The target is a bacterial UPF0033 domain-containing protein.

Target sequence: MVWNSDSHYSNTSSGNNATGHDLECDLRGLRCPMNWVRAKVWLETLPAGSVVRLRLDDARGARELPRAAEAEGYAVLDVVHDAKANEWQILLEK

Starting nanobody, numbered sequentially along the chain like the target: QVQLQESGGGLVQSGGSLRLSCAASRNASRIYLMGWYRQAPGNQRELVASITSRGVITYVDSVKGRFTISRDIAENTVYLQMNSLNPEDTAVYYCKGLARGDSVVDFYWGKGTQVTVSS

Modelled complex:
Amino acid sequence: MVWNSDSHYSNTSSGNNATGHDLECDLRGLRCPMNWVRAKVWLETLPAGSVVRLRLDDARGARELPRAAEAEGYAVLDVVHDAKANEWQILLEK
Amino acid sequence: QVQLQESGGGLVQSGGSLRLSCAASRNASRIYLMGWYRQAPGNQRELVASITSRGVITYVDSVKGRFTISRDIAENTVYLQMNSLNPEDTAVYYCKGLARGDSVVDFYWGKGTQVTVSS
Repeated sequence: MVWNSDSHYSNTSSGNNATGHDLECDLRGLRCPMNWVRAKVWLETLPAGSVVRLRLDDARGARELPRAAEAEGYAVLDVVHDAKANEWQILLEK
Repeated sequence: QVQLQESGGGLVQSGGSLRLSCAASRNASRIYLMGWYRQAPGNQRELVASITSRGVITYVDSVKGRFTISRDIAENTVYLQMNSLNPEDTAVYYCKGLARGDSVVDFYWGKGTQVTVSS
């Protein structure tokens, strides 16, 4: 239960592969570079070809994370800004 | 709000074929991943097949060689061709997508379509 608390669906679900859940990592509340650090650790647990959604609320992170991801060989599929929620969503393919 | 609509389910005899379709609503500006899941009574919903926007396809082992996922990009539609059906394939089949609607990317589920394979 607790590790996959109801408020998060991100990253630490690697042990939950048996359920086949959504591939998303919630990075809100983290600032650059810690948002990329958290994302990278999680992404390394995923199979090649995985399509994932990262959620950020750090504007600098939203600019820097796509560049860092591309440098590591991930394809950046989209960067979407929800201005009303002050949130960015970054879509990656491993 | 993006909507996914399945069609093509029905009753078929063992050994038969069905083709499922899943169309995403026109307000889906971008689709990153579409897939098929199924749920038999008393079981958890399980992945059957998926296809990414870059064309990467995944199948569960039990359907490999019998089911084929494909897409029509122009129609925002994915298909599941199901051949050599057997009663164990009986389930409600759900479409799932990762898509961009207005300003948000989210996961969406269709309402499901029943597939029943009689012996």

All structures and outcomes here are computed predictions, and none has been tested by experiment.

## Mutant 1: positions 54 and 107

As long as arginine 54 to tyrosine (CDR2) and phenylalanine 107 to histidine (CDR3) are included, the binder is predicted to fall far behind the starting design, our first incumbent. In that design, Arg54 lies against the target's Ala75 and Leu77 and forms a salt bridge with Glu93, while Phe107 rests on the target's Asp22. Tyrosine cannot supply that positive charge, but the mutant has no reliable pose and either mutation could be responsible.

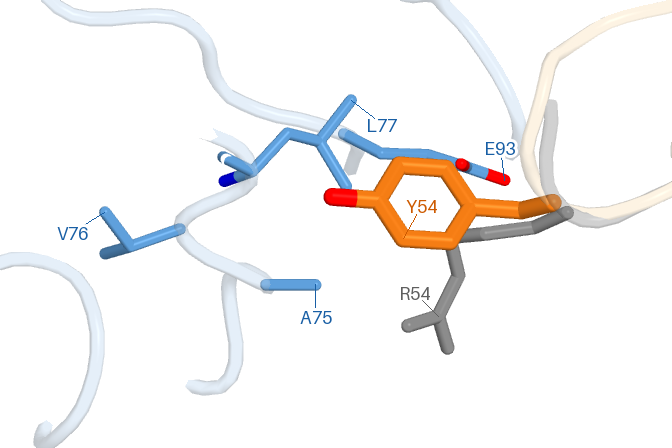
Arginine 54 to tyrosine, overlaid on the incumbent's pose near target Ala75, Leu77 and Glu93, with the old side chain gray, the new one orange and target residues blue. Each close-up shows one of several predicted models, with close polar atoms joined by dashes; the description keeps to bonds found in a majority of the models.

## Mutant 2: positions 52 and 105

With threonine 52 to isoleucine (CDR2) and valine 105 to serine (CDR3) in place, predicted binding is far worse. The incumbent's Thr52 sits against target Val51. Its Val105 makes backbone hydrogen bonds to target Arg53 and Gln89, and nestles against Arg53, Val80 and Leu91. The mutant cannot be placed confidently, so the cause is unresolved.

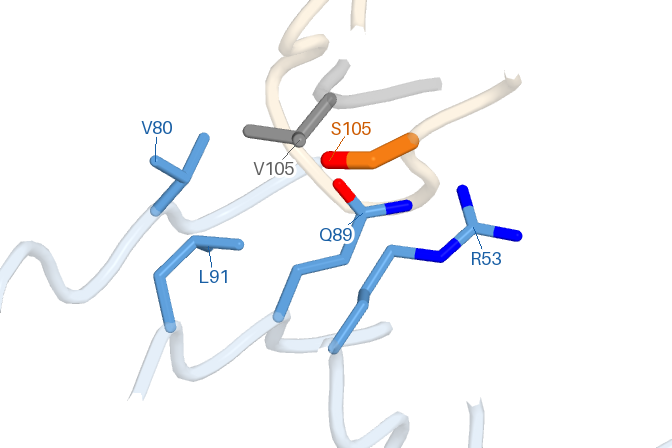
Valine 105 to serine, overlaid on the incumbent's pose near target Arg53, Val80, Gln89 and Leu91.

## Mutant 3: position 103

The computed verdict on serine 103 to aspartate (CDR3) is essentially unchanged binding. Serine only grazes the target's Val80 and Asp82, and aspartate brushes those and His81. The position seems too peripheral for the added charge to matter, and the incumbent stays.

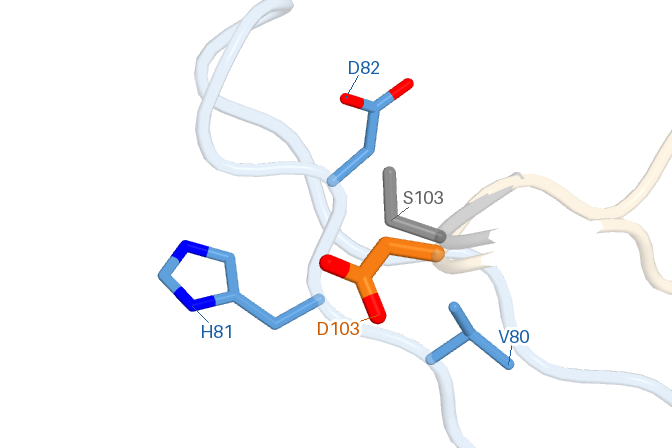
Serine 103 to aspartate, beside target Val80, His81 and Asp82.

## Mutant 4: position 56

If the binder is given valine 56 to threonine (CDR2), it is predicted to bind far better. Valine hardly reaches the target's Glu93. Threonine has a similar shape but carries a hydroxyl, which hydrogen-bonds to that glutamate.

The pose also shifts and brings in the binder's framework: Tyr37 and Trp109 settle against target Gly20, and Leu47 forms a backbone-to-backbone hydrogen bond with target Ala18. The gain probably reflects both the local bond and this broader seating. This mutant becomes the incumbent.

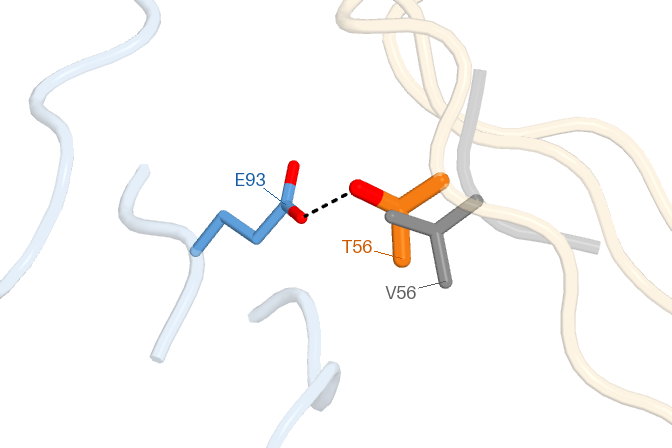
Valine 56 to threonine, beside target Glu93.

## Mutant 5: position 33

As long as leucine 33 to asparagine (CDR1) is included, the binder is expected to underperform the incumbent. Asparagine keeps leucine's contact with target Val51 and adds a hydrogen bond to target Asp22. However, the pose moves. Binder Arg30 gains a bond to the backbone of target Leu77, but the Leu47 and Trp109 framework contacts disappear. New hydrogen bonds apparently cannot make up for the poorer seating.

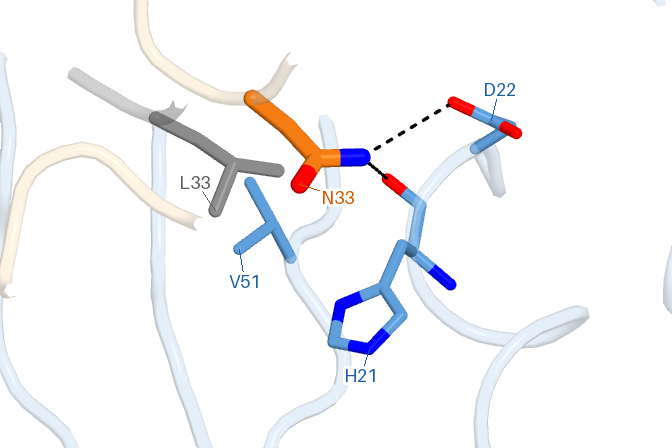
Leucine 33 to asparagine, beside target His21, Asp22 and Val51.

## Mutant 6: positions 54 and 105

With arginine 54 to asparagine and valine 105 to glutamine in place, the target is predicted to be engaged far worse. No dependable pose emerges. Asparagine removes the charge that pairs with target Glu93, and glutamine puts a longer, polar group where valine meets target Val80 and Leu91. Either could be costly.

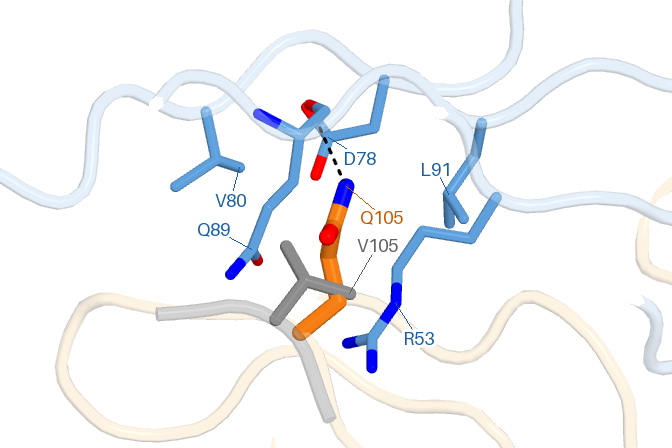
Valine 105 to glutamine, beside target Arg53, Val80, Gln89 and Leu91.

## Mutant 7: position 56

The computed verdict on threonine 56 to tyrosine is greatly reduced binding. Tyrosine gives up the bond to target Glu93, instead lying against target Ala48 and Gly49 and hydrogen-bonding to the Ala48 backbone. The binder's Arg54 loses its Glu93 salt bridge, and Tyr37 and Leu47 lose their framework contacts. Bonds gained by Arg30 and Arg100, to target Leu77 and Asp78 respectively, do not compensate. The hydroxyl at 56 evidently needs a short side chain to position it.

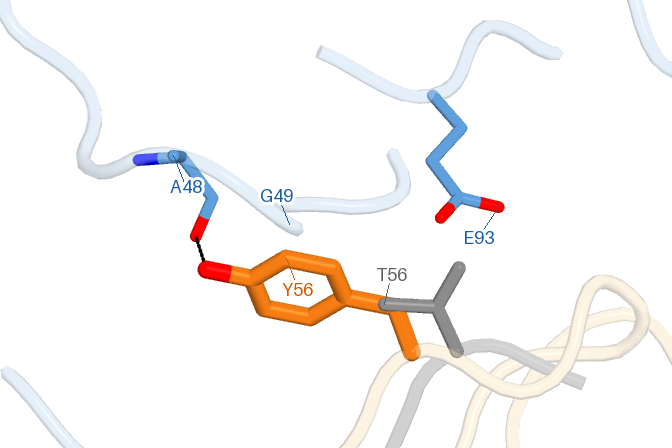
Threonine 56 to tyrosine, beside target Ala48, Gly49 and Glu93.

## Mutant 8: positions 100 and 107

If the binder is given arginine 100 to isoleucine and phenylalanine 107 to glycine, both in CDR3, it is expected to bind far worse. In the incumbent, Arg100 leans on target Val80 and Phe107 covers target Asp22 and Leu23. Losing a charge near the acidic Asp78 of the target or losing the whole ring could each hurt, and the mutant's pose is too uncertain to say more.

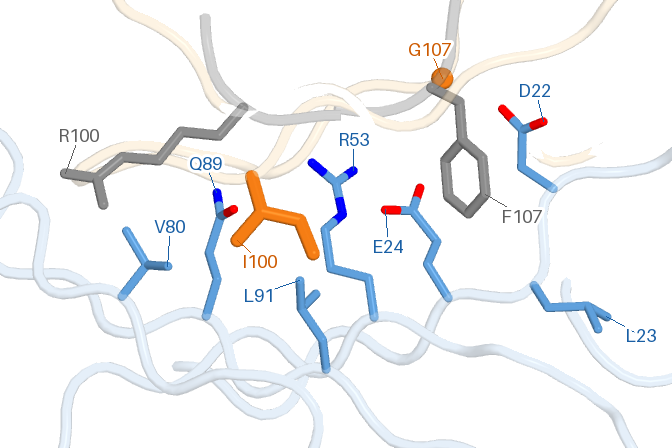
Arginine 100 to isoleucine and phenylalanine 107 to glycine, overlaid on the incumbent's pose near target Asp22, Leu23 and Val80.

## Mutant 9: positions 103 and 107

As long as serine 103 to arginine and phenylalanine 107 to tyrosine are included, predicted binding tracks the incumbent closely. Arg103 turns a glancing contact into a salt bridge with target Asp82. Tyr107 stays on target Asp22 and hydrogen-bonds to the backbone of Leu23, while Arg30 regains its bond to target Leu77. These additions bring no net benefit, perhaps because exposed polar groups are already well satisfied by water. Neither mutation is kept.

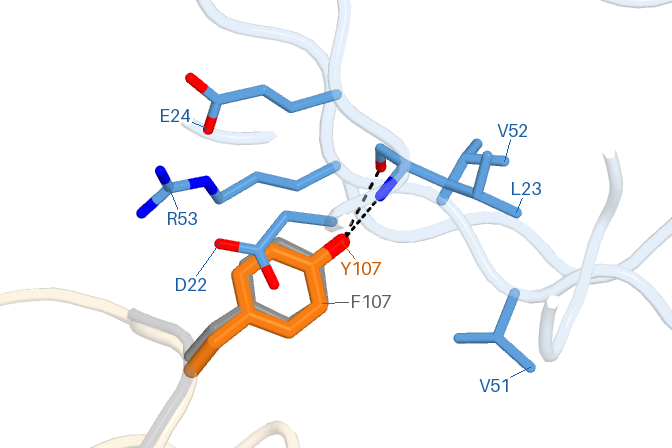
Phenylalanine 107 to tyrosine, beside target Asp22, Leu23 and Glu24.

## Mutant 10: positions 32 and 105

With tyrosine 32 to valine (CDR1) and valine 105 to glutamate in place, modelled binding is far worse. The incumbent's Tyr32 spreads over target Leu77, Asp78 and Leu91 and hydrogen-bonds to Asp78. Valine has neither that reach nor the hydroxyl, and glutamate at 105 would bring a charge toward the target's hydrophobic Val80 and Leu91. With no credible pose, both explanations remain conjecture.

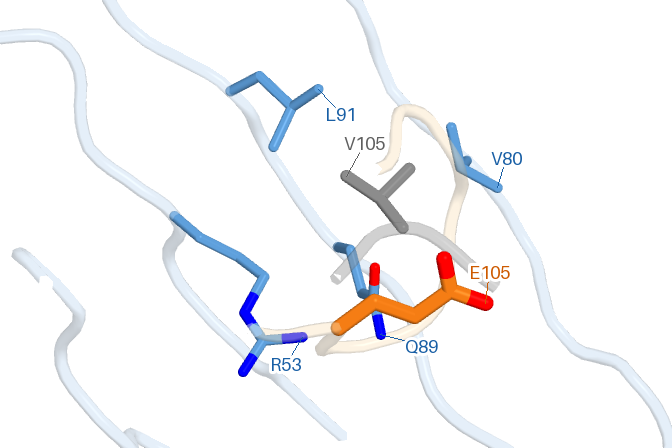
Valine 105 to glutamate, overlaid on the incumbent's pose near target Arg53, Val80, Gln89 and Leu91.

## Mutant 11: positions 33 and 105

The computed verdict on leucine 33 to phenylalanine together with valine 105 to serine is improved binding. Phe33 offers target Val51 a larger hydrophobic face. Ser105 lets go of target Val80 but keeps the Leu91 contact and the backbone bonds to Arg53 and Gln89, and its hydroxyl now bonds to that same pair.

Elsewhere, Arg30 bonds to target Leu77 and Arg100 forms a salt bridge with target Asp78, although binder Asp106 comes near the like-charged target Glu24. Credit cannot be divided, and both mutations enter the incumbent. Notice that Ser105 also appears in mutant 2, which casts suspicion on Ile52 there, though the backgrounds differ.

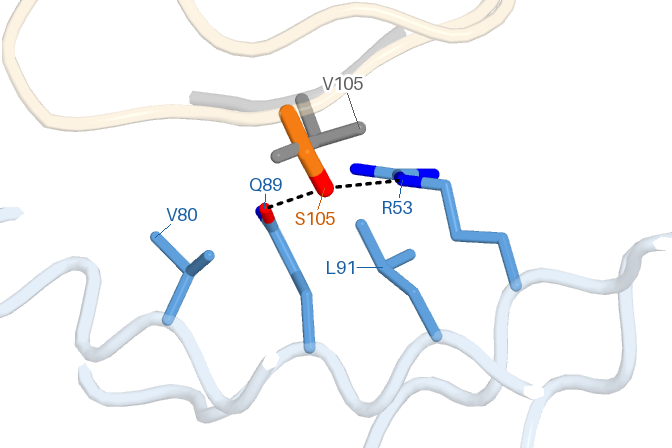
Valine 105 to serine, beside target Arg53, Val80, Gln89 and Leu91.

## Mutant 12: positions 32 and 100

If the binder is given tyrosine 32 to aspartate and arginine 100 to asparagine, it is predicted to bind far worse. Both original residues bond to the target's Asp78. The mutations remove those partners and put a negative charge nearby, which plausibly explains why no convincing pose is found. Their separate costs are unknown.

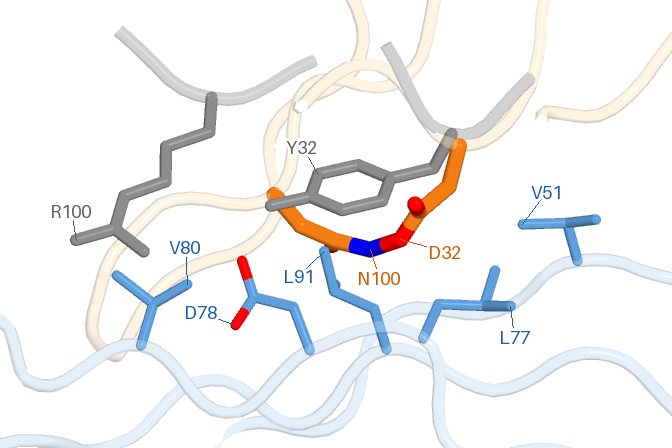
Tyrosine 32 to aspartate and arginine 100 to asparagine, overlaid on the incumbent's pose near target Leu77, Asp78, Val80 and Leu91.

## Mutant 13: positions 33 and 107

As long as phenylalanine 33 to tyrosine and phenylalanine 107 to tryptophan are included, the binder is predicted to outbind the incumbent. Tyr33 keeps an aromatic ring on target Val51. Phe107 touches target Asp22, Leu23 and Arg53, whereas Trp107 lies on Asp22 and Glu24 and hydrogen-bonds to the latter. An indole combines a broad surface with an NH donor, which may suit this acidic patch, but its effect is not isolated. Both mutations are carried forward.

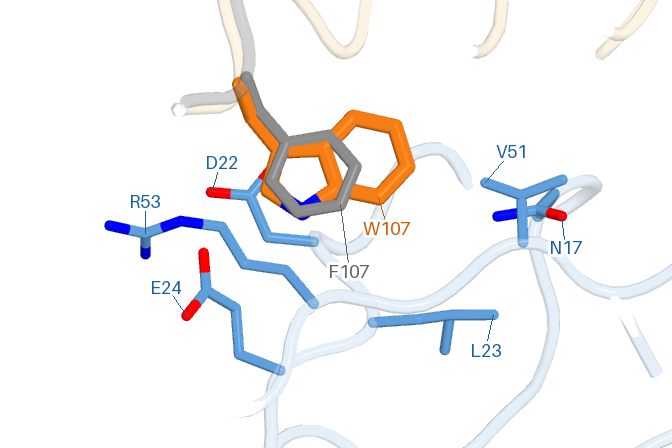
Phenylalanine 107 to tryptophan, beside target Asp22, Leu23, Glu24 and Arg53.

## Mutant 14: position 30

With arginine 30 to serine (CDR1) in place, the target is predicted to be engaged about as well as before. The hydrogen bond to the backbone of target Leu77 goes, and serine merely skims Asp78. That bond comes and goes among earlier mutants and seems dispensable. The incumbent is unchanged.

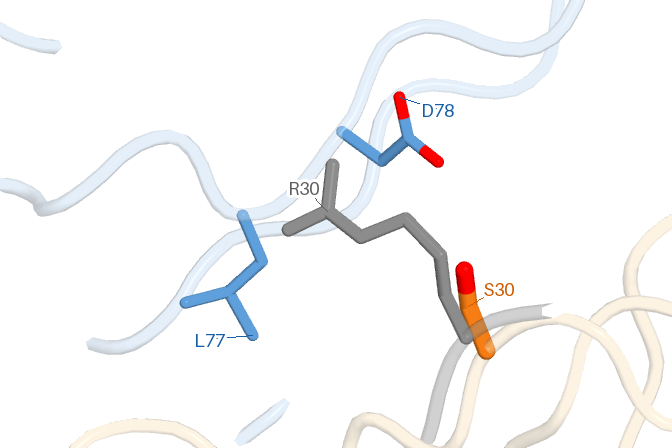
Arginine 30 to serine, beside target Leu77 and Asp78.

## Mutant 15: position 98

The computed verdict on leucine 98 to asparagine (CDR3) is reduced binding. Leucine presses against the target's Arg53, while asparagine scarcely contacts it or Leu91. Binder Ser105 and Asp106 also lose their side-chain hydrogen bond and salt bridge to Arg53, although Val104 gains contact with target Gln89. Leucine may hold the arginine in position for its polar partners.

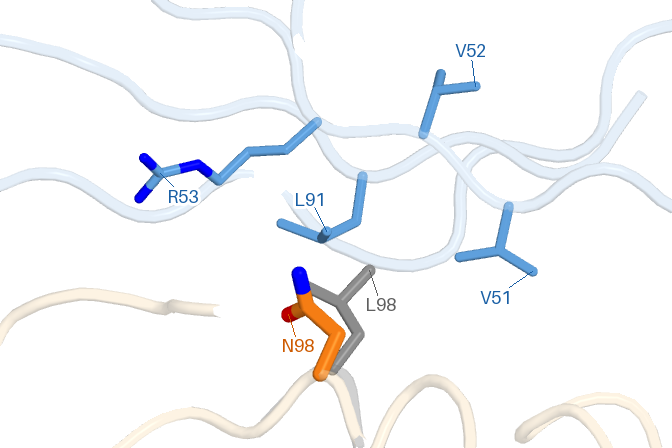
Leucine 98 to asparagine, beside target Arg53 and Leu91.

## Mutant 16: position 53

If the binder is given serine 53 to isoleucine (CDR2), it is expected to bind much the same. Isoleucine packs against target Leu77, which serine only approaches, and binder Tyr37 gains packing on target Asn17. Meanwhile, Arg30 and Trp107 lose their hydrogen bonds to target Leu77 and Glu24. Gains and losses appear to cancel, and the mutation is not adopted.

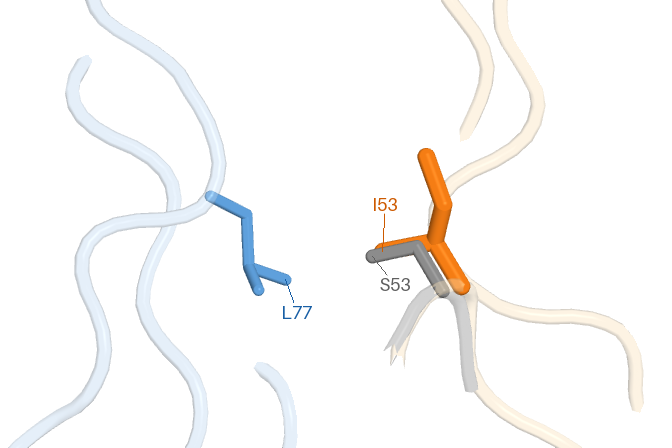
Serine 53 to isoleucine, beside target Leu77.

## Mutant 17: positions 33 and 103

As long as tyrosine 33 to asparagine and serine 103 to alanine are included, the binder is predicted to trail the incumbent. Asn33 still meets target Val51, and Ala103, like serine, makes only faint contact around target Val80 and His81. However, Ser105 loses its side-chain bond to target Arg53, and Trp107 no longer packs on target Glu24. Asn33 is the likelier cause, since it is unfavorable alone in mutant 5 and position 103 tolerates other substitutions.

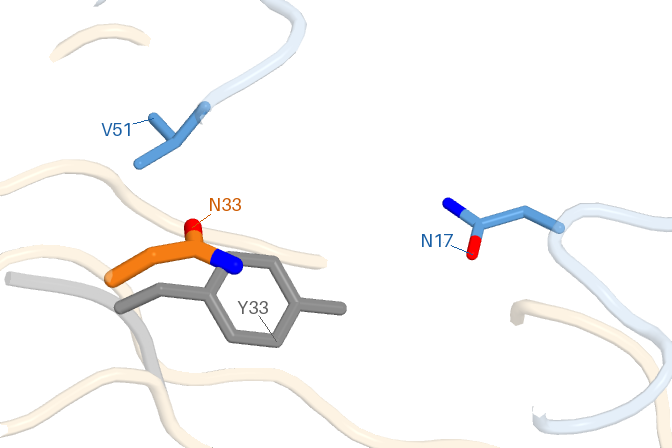
Tyrosine 33 to asparagine, beside target Asn17 and Val51.

## What the predictions favor

The best design is mutant 13, which has a confidently modelled interface and is predicted to bind far better than the starting nanobody. It differs from the start by leucine 33 to tyrosine, valine 56 to threonine, valine 105 to serine and phenylalanine 107 to tryptophan.

Final sequence: QVQLQESGGGLVQSGGSLRLSCAASRNASRIYYMGWYRQAPGNQRELVASITSRGTITYVDSVKGRFTISRDIAENTVYLQMNSLNPEDTAVYYCKGLARGDSVSDWYWGKGTQVTVSS

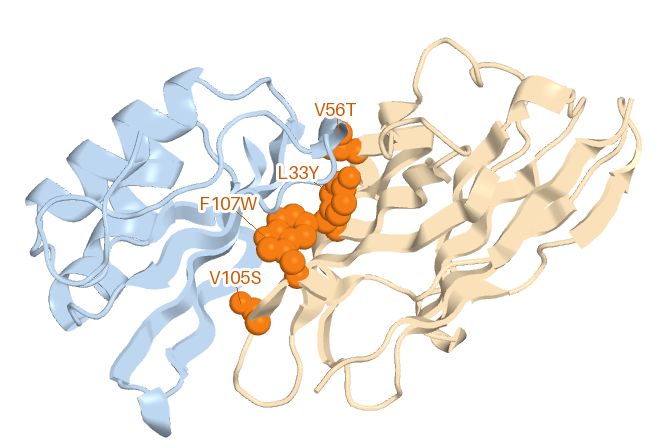
The final complex, with the target pale blue, the binder pale orange and the side chains that differ from the start as orange spheres.

The predictions favor a binder that meets the target's acidic residues with well-placed donors and positive charges. Target Glu93 takes a short hydroxyl side chain at binder position 56, the clearest single gain, alongside Thr52 and Arg54. Target Asp78 pairs with Tyr32 and Arg100, and the Asp22 and Glu24 patch with Lys96 and a large aromatic at 107.

Target Val51 seems to prefer a sizeable hydrophobic or aromatic residue at 33. Target Arg53 is served by a hydrophobic residue at 98, a small residue at 105 that preserves the backbone bonds, and the charge of Asp106. The framework's Tyr37, Leu47 and Trp109 should stay seated on the target's stretch from Asn17 to Gly20. Binder positions 30, 53 and 103 appear more permissive.

The predictions argue against a bulky ring at 56 and asparagine at 33 or 98. With less certainty, because the evidence comes from paired mutations, they also disfavor replacing Tyr32, Thr52, Arg54 or Arg100, shrinking 107, and placing a long polar side chain at 105.